Student: The target is a DUF1828 domain-containing protein from Streptococcus, possibly just one domain of it: MENKILYELPMFSALLSVSPEVEFKGRDVNITLRGYDDDDNFYIVILKFYGVFEFRKTYSHFANHGKAYDRVLEIINSDRLQQLKLNNRQLFNVLQNSSTPLRHFNLLLDSYDTYNIICSGFEVIDDGFG

The starting binder is a nanobody, numbered sequentially along its chain: QVQLVESGGGLVQAGGSLRLSCAASGSISKILLMGWYRQAPGKQREVVATSYSGLPPQYADSVKGRFTISRDNDKNTVDLQMNNLKPEDTADYYCRARIIDDDDDSYDYWGQGTQVTVSS

Here is the predicted structure of the unmutated complex.
């Protein structure tokens, strides 16, 4: 799976003070993370996904360790996007030729959840010190 | 080793403009983030503007509409165009880069700073 690192969390997802807060606002999804880094600095991050076509939350397993944790990735050559294309080629082609083509984002949080989001875009609000 | 060097600071009258530039040099694989931060006398360092590769830039509320961040990934530079400067913008301005190496490990680097003084 090809991926591109778009964002790296300023805190460790294993050190969140509360569970991730997921809020659905129409066609948008916000994920708010509150937690600490190794030096006990506290951070609040809002990950904003807009124009959401699919939001998948998969509960984590303990055995997955890697460099993907605590990052927002864009999945290049996504199997899921290819499947959506095969399911409805005409609609998919219209969307991908628009000003906001569908993209596949992945967020892997240690000790919580894995998120896979098919949507038009991604933004972040943080304090810039992450 | 990576080094960040800022330039473009100085003295300017309120309402004026300055352009800060920061160049990253050394063993650079991939710059995930470049950004500008500032610290006024007696205050804590605060974010001014950040540019994550592939994401829209972010700005502090106090500078939105007046400052513009831009990156040149070929030259590994980040600029901050500062328009309609106010005395409140007086500070030392620091460049930051977060770099991802070939093993996908990240490292933060900071410049030494450049002084901006806005006179009334």
């Amino acid at each position: 799976m090809e991926n591109k690192i778009l964002y790296e969390l300023p805190m460790f997802s294993a050190l969140l003070s509360v569970s991730p807060e997921v809020e659905f606002k129409g066609r948008d999804v916000n994920i708010t993370l509150r937690g600490y880094d190794d030096d006990d600095n506290f951070y609040i991050v809002i990950l904003k996904f807009y124009g959401v076509f699919e939001f998948r939350k998969t509960y984590s397993h303990f055995a997955n360790h890697g460099k993907a944790y605590d990052r927002v990735l864009e999945i290049i050559n996504s199997d899921r996007l290819q499947q959506l294309k095969l399911n409805n080629r005409q609609l998919f082609n219209v969307l991908q030729n628009s000003s906001t083509p569908l993209r596949h984002f992945n967020l892997l949080l240690d000790s919580y959840d894995t998120y896979n989001i098919i949507c038009s875009g991604f933004e972040v609000i943080d304090d810039g010190f992450g | 080793q990576v080094q960040l060097v800022e330039s473009g600071g100085g003295l300017v009258q309120a309402g004026g403009s300055l352009r800060l530039s920061c160049a990253a040099s050394g063993s650079i694989s991939k710059i995930l983030l470049m950004g500008w931060y500032r610290q006024a006398p007696g205050k804590q360092r605060e974010v001014v503007a950040t540019s994550y590769s592939g994401l829209p830039p972010q700005y502090a509320d106090s500078v939105k509409g007046r400052f513009t961040i831009s990156r040149d990934n070929d030259k590994n530079t980040v600029d901050l165009q500062m328009n309609n400067l106010k005395p409140e913008d007086t500070a030392d301005y620091y460049c930051r880069a977060r770099i991802i190496d070939d093993d996908d490990d990240s490292y933060d680097y900071w410049g030494q700073g450049t002084q901006v003084t806005v006179s009334s």

Tutor: The structures and the effect of each substitution are computed predictions, not measurements.

Student: The first trial puts valine in place of the binder's Pro56 in CDR2 and, in CDR3, lysine for Arg98, asparagine for Asp104 and glutamine for Asp105. In that order, the originals meet the target's Glu123, Glu8, Ile5/Lys67/Arg71 and Lys67. Would you estimate stronger, weaker or preserved binding?

Tutor: Much weaker, by this estimate, with no reliable pose. Losing Asp105's salt bridge to Lys67 may contribute, but the substitutions cannot be separated. The starting design remains the parent.

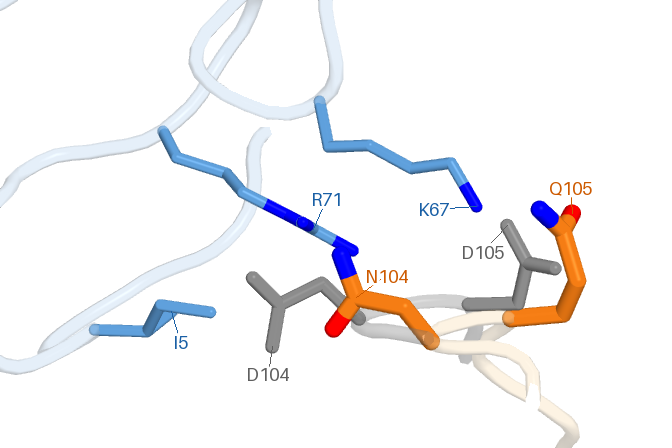
Asparagine for Asp104 and glutamine for Asp105, laid onto the parent's pose near Ile5, Lys67 and Arg71, with old side chains gray, new ones orange and target residues blue. In every panel, a dashed line is a polar contact in that particular model; the text goes by what most predictions agree on, which may be fewer bonds.

Student: Next is tryptophan in place of Tyr52 in CDR2, which rests against the target's Tyr7. True or false: this favors predicted binding.

Tutor: True. The larger ring reaches both Tyr7 and Glu8, probably covering more of that strand. The binder's Leu32 also gains contact with Glu8, and its Gln58 gains a hydrogen bond to Asp126. This becomes the parent.

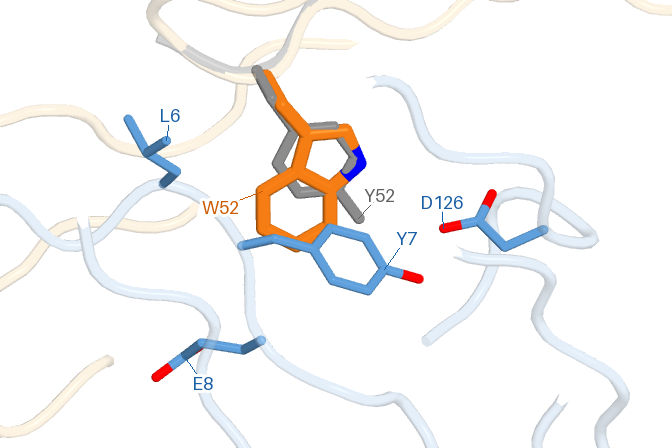
Tryptophan for Tyr52, with the target's Leu6, Tyr7, Glu8 and Asp126.

Student: Now take asparagine in place of Lys30 in CDR1, tyrosine back for Trp52, asparagine for Gln58 in CDR2 and glycine for Asp104. Lys30 grazes the target's Lys4 and Ile5, Trp52 covers Tyr7 and Glu8, Gln58 meets Val124 and Asp126, and Asp104 meets Lys67 and Arg71. Does complementarity improve?

Tutor: No, predicted binding worsens, so the parent stays. Asn58 bonds to Val124's backbone instead of Asp126, and Tyr52 bonds to Asp126 but leaves Glu8. Asn30 has no lasting contact, while Gly104 keeps only the backbone bond to Arg71. Giving up tryptophan probably explains part of the loss.

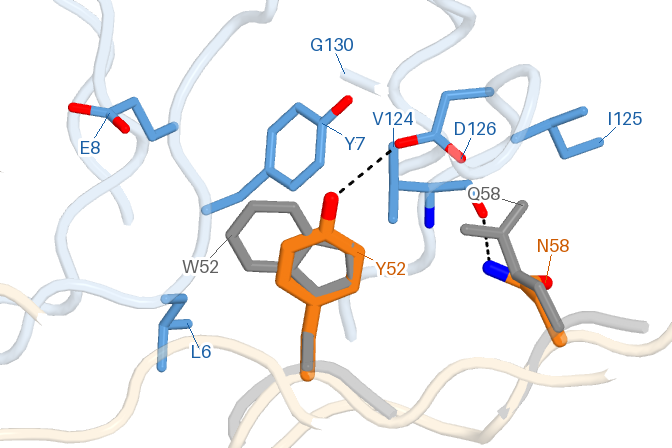
Tyrosine for Trp52 and asparagine for Gln58, with the target's Tyr7, Glu8, Val124 and Asp126.

Student: Quick check on methionine in place of Leu32, a CDR1 residue nestled against the target's Ile5, Leu6 and Glu8: gain, loss or wash?

Tutor: A large predicted loss, leaving no trustworthy pose, and we keep leucine. Both side chains are hydrophobic, so leucine's branched shape may be what matters.

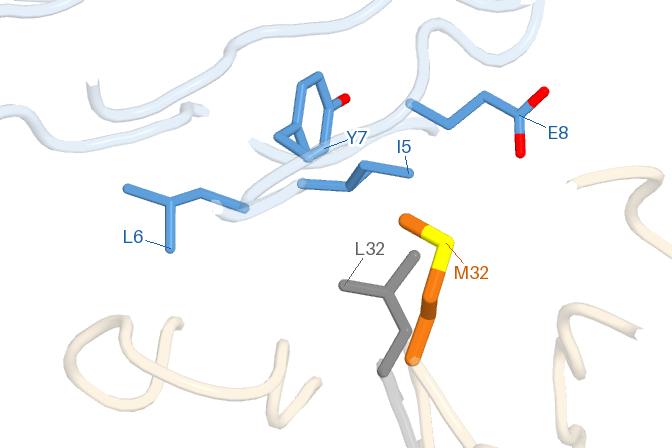
Methionine for Leu32, beside the target's Ile5, Leu6, Tyr7 and Glu8.

Student: Is tyrosine in place of Lys30, which only brushes the target's Lys4 and Ile5, harmful or helpful?

Tutor: Helpful, the prediction suggests. Tyr30 lies against both and hydrogen bonds to Ile5's backbone, although the binder's Trp52 loses contact with Glu8. A broad ring probably suits this surface better than a flexible positive side chain beside another lysine. This is the new parent.

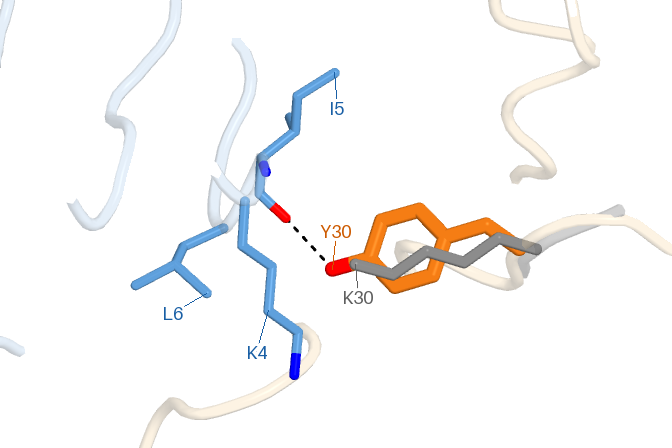
Tyrosine for Lys30, with the target's Lys4, Ile5 and Leu6.

Student: What is your estimate for valine in place of Ile31 in CDR1, which has no consistent contact with the target?

Tutor: Binding is about preserved, by this estimate. Valine makes no lasting contact either, which probably explains the tolerance, though the binder's Gln58 loses its bond to Asp126's backbone. The parent is unchanged.

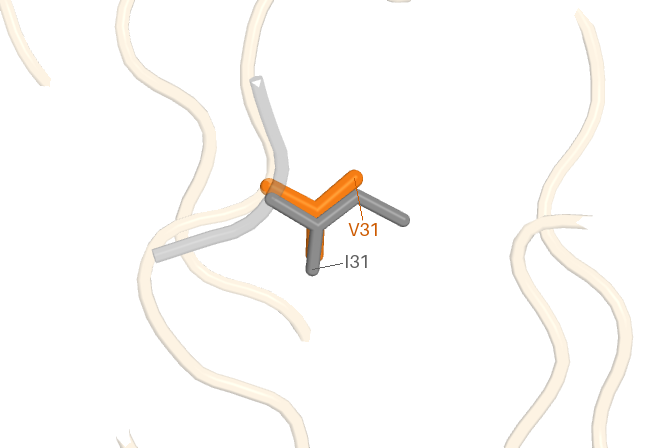
Valine for Ile31, with no target residue close enough to draw.

Student: Arg96 in CDR3 hydrogen bonds to the backbone of the target's Gly128, Phe129 and Gly130. True or false: lysine in its place favors predicted binding.

Tutor: False; it strongly disfavors it, so arginine stays. Lys96 merely skims Gly130, the binder's framework Tyr37 loses Gly128, and Gln58 loses a bond to Asp126. Charge alone seems insufficient: arginine's broad guanidinium group can bridge backbone oxygens along the target's tail in a way lysine cannot easily copy.

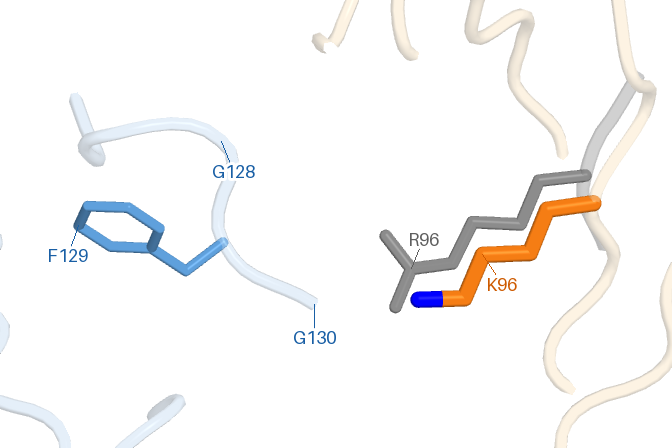
Lysine for Arg96, with the target's Gly128, Phe129 and Gly130.

Student: Consider tryptophan in place of Tyr30, alanine for Gln58, tyrosine for Asp104 and glutamate for Ser106 in CDR3. The originals contact the target's Lys4/Ile5, Val124/Asp126, Lys67/Arg71 and Glu8, respectively. Is the fit better?

Tutor: No, predicted binding is far worse, with no dependable pose, and the parent stands. Alanine lacks glutamine's hydrogen-bonding group, and Glu106 could repel Glu8, but neither is tested alone.

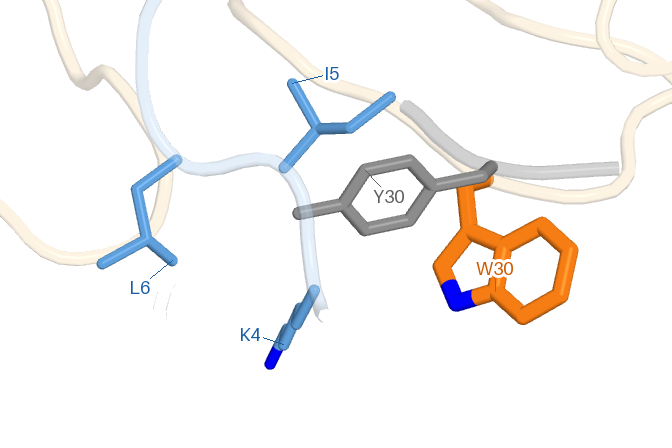
Tryptophan for Tyr30, laid onto the parent's pose beside the target's Lys4, Ile5 and Leu6.

Student: Another trial has alanine in place of Leu32, tryptophan for Asp104, glutamine for Asp105 and lysine for Ser106. Leu32 sits on the target's Ile5, Leu6 and Glu8, the aspartates engage Lys67 and Arg71, and Ser106 bonds to Glu8. Gain, loss or wash?

Tutor: A heavy predicted loss, and nothing carries forward. No convincing pose emerges. Shrinking Leu32 and stripping negative charge from beside Lys67 are both plausible causes.

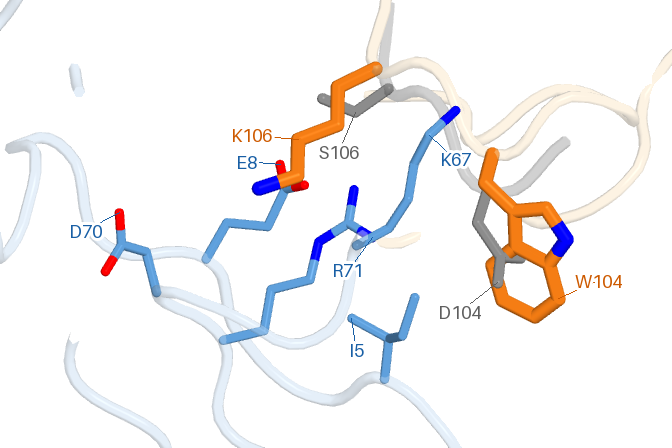
Tryptophan for Asp104 and lysine for Ser106, laid onto the parent's pose near the target's Ile5, Glu8, Lys67 and Arg71.

Student: And serine alone in place of Leu32, at that same Ile5, Leu6 and Glu8 patch: harmful or helpful?

Tutor: Very harmful, as modelled, so the parent holds. Ser32 retains only a faint touch on Glu8. Together with the methionine result, this suggests the site needs both hydrophobic bulk and a particular shape.

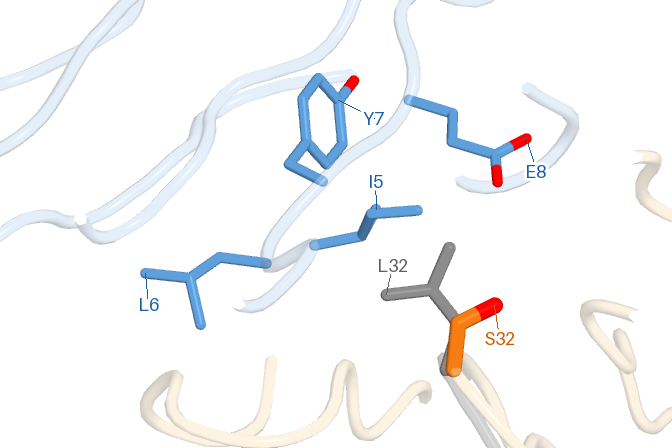
Serine for Leu32, with the target's Ile5, Leu6, Tyr7 and Glu8.

Student: Next come valine in place of Ile31, aspartate for Gly54 in CDR2, isoleucine for Pro56 and valine for Ile99 in CDR3. Gly54 lightly meets the target's Leu6 and Arg103, Pro56 leans on Glu123, and neither original isoleucine makes lasting contact. Stronger, weaker or preserved?

Tutor: Stronger, by this estimate, and the whole set enters the parent. Asp54 forms a salt bridge with Arg103, despite lying near the like-charged Glu74. The binder's Ser53 now touches Leu6 and bonds to its backbone, while Leu55 leaves Leu6 and Trp52 regains Glu8. Ile56 only grazes Glu123, and the valines stay clear. The salt bridge is a plausible contributor, but no trial isolates it.

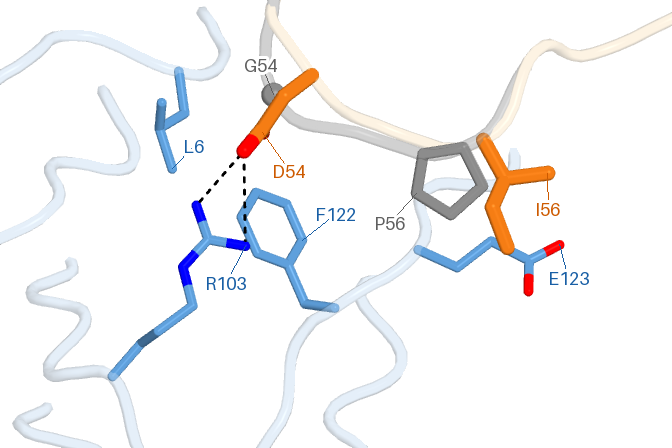
Aspartate for Gly54 and isoleucine for Pro56, with the target's Leu6, Arg103, Phe122 and Glu123.

Student: Take glutamate in place of Tyr30, glutamine for Leu55 in CDR2, tryptophan for Asp103 in CDR3 and glycine for Asp105. Tyr30 covers the target's Lys4 and Ile5, Leu55 rests on Phe122, and both aspartates engage Lys67. True or false: predicted binding benefits.

Tutor: False; it suffers greatly, and we keep the parent. The pose is too uncertain to read, though giving up nonpolar packing and a salt bridge together could explain the drop.

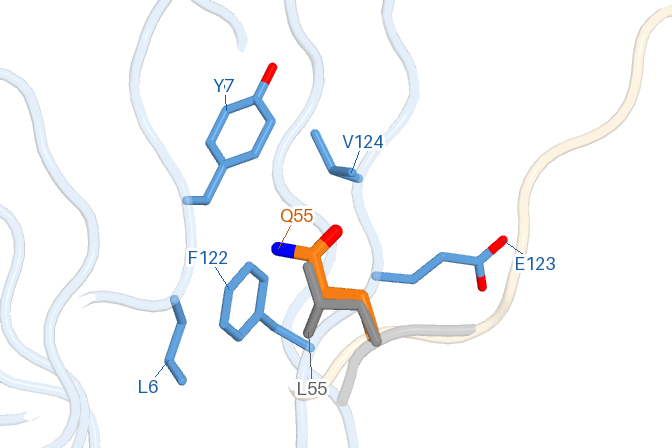
Glutamine for Leu55, laid onto the parent's pose near the target's Leu6, Tyr7 and Phe122.

Student: Does leucine in place of Tyr30, which contacts the target's Lys4 and Ile5, improve complementarity?

Tutor: No, predicted binding worsens, and tyrosine stays. Leu30 scarcely reaches Ile5, the backbone bond disappears, and the binder's Ile100 also loses Ile5. Asp54 gains a salt bridge to Lys4 and Gln58 meets Ile125, but these fall short. Tyrosine's reach and hydrogen bonding seem to matter beyond simple hydrophobicity.

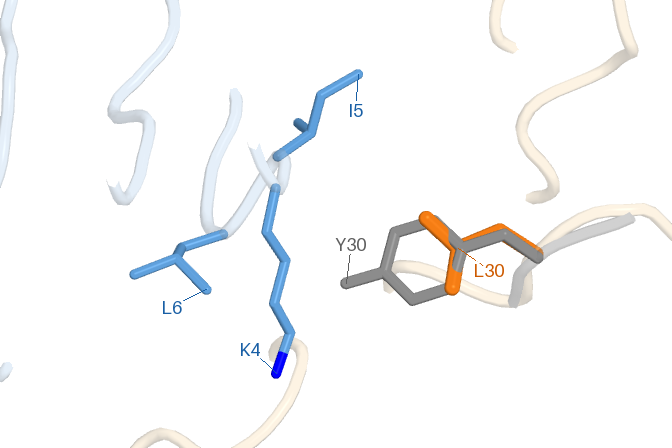
Leucine for Tyr30, with the target's Lys4, Ile5 and Leu6.

Student: How about serine in place of Arg96, now bonded to the backbone of the target's Gly128 and Gly130: gain, loss or wash?

Tutor: A predicted loss, so the parent remains. Serine appears too short to reach the tail, and the binder's Tyr37 and Arg98 also lose their bonds to it. As with lysine, removing this arginine seems to loosen neighboring contacts.

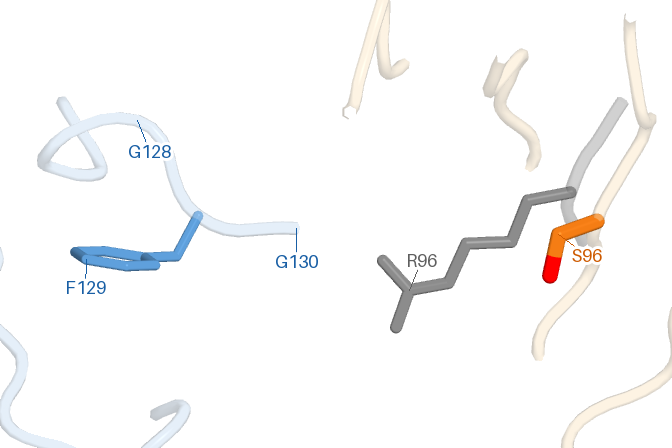
Serine for Arg96, with the target's Gly128, Phe129 and Gly130.

Student: Now there is valine in place of Trp52, arginine for Ile56, asparagine for Gln58 and lysine for Arg98. In order, the originals cover the target's Tyr7 and Glu8, graze Glu123, bond to Asp126, and hold Glu8 and Gly130. Harmful or helpful?

Tutor: Harmful, it appears from the prediction, and none is kept. Arg56 gains a salt bridge to Glu123, and Lys98 preserves arginine's contacts. But Val52 only brushes Leu6 and Tyr7, and Asn58 only brushes Val124 and Asp126. Those smaller side chains may cost more than the new bridge returns.

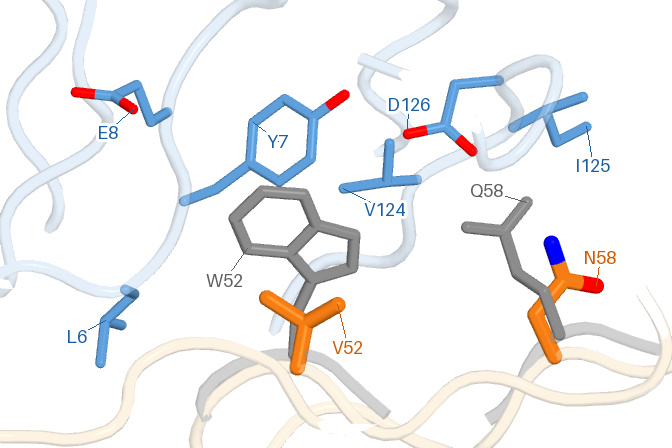
Valine for Trp52 and asparagine for Gln58, with the target's Tyr7, Glu8, Val124 and Asp126.

Student: What do you estimate for tyrosine in place of Ser53 in CDR2, threonine for Asp54, isoleucine for Gln58 and tryptophan for Asp105? The originals bond to the target's Leu6, Arg103, Asp126 and Lys67, respectively.

Tutor: Much weaker binding, by this estimate. Tyr53 lies against Lys4, Thr54 skims Leu6, Ile58 rests on Val124 and Trp105 on Lys67. The binder's Tyr37 also loses Gly128 and Phe129. Packing seems a poor substitute for these hydrogen bonds and salt bridges, though no single substitution can be blamed. The parent stands.

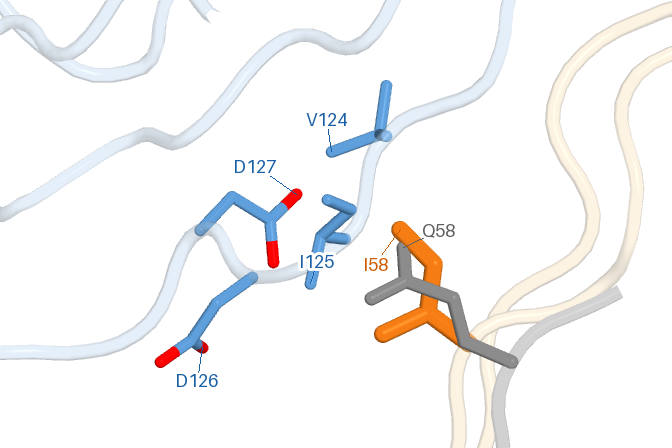
Isoleucine for Gln58, with the target's Val124, Ile125, Asp126 and Asp127.

Student: Which design is best overall?

Tutor: The one combining Tyr30, Val31, Trp52, Asp54, Ile56 and Val99. It is predicted to bind far better than the start, with a confidently modelled interface: QVQLVESGGGLVQAGGSLRLSCAASGSISYVLLMGWYRQAPGKQREVVATSWSDLIPQYADSVKGRFTISRDNDKNTVDLQMNNLKPEDTADYYCRARVIDDDDDSYDYWGQGTQVTVSS

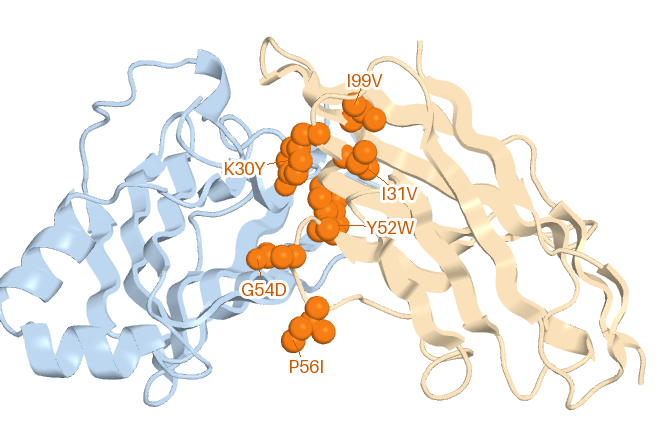
The whole final complex, with the target pale blue, the binder pale orange and side chains that differ from the start as orange spheres.

Student: So what does this target want from a binder?

Tutor: Along its strand from Lys4 to Glu8, the predictions favor an aromatic hydrogen-bonding Tyr30, a branched hydrophobic Leu32 and a large Trp52. At its tail, they favor Arg96 bonding to the backbone, supported by the binder's Tyr37 and Arg98. Evidence from combined substitutions, which is less certain, favors Gln58 for the target's Asp126, Leu55 for Phe122, Ser53 for Leu6, Ser106 for Glu8, and the acidic Asp54 and Asp105 for Arg103 and Lys67.

The predictions argue against shrinking the aromatic residues or trading several polar contacts for bulk. Even conservative substitutions fare badly at Leu32 and Arg96, whereas position 31, away from the target, tolerates a small change.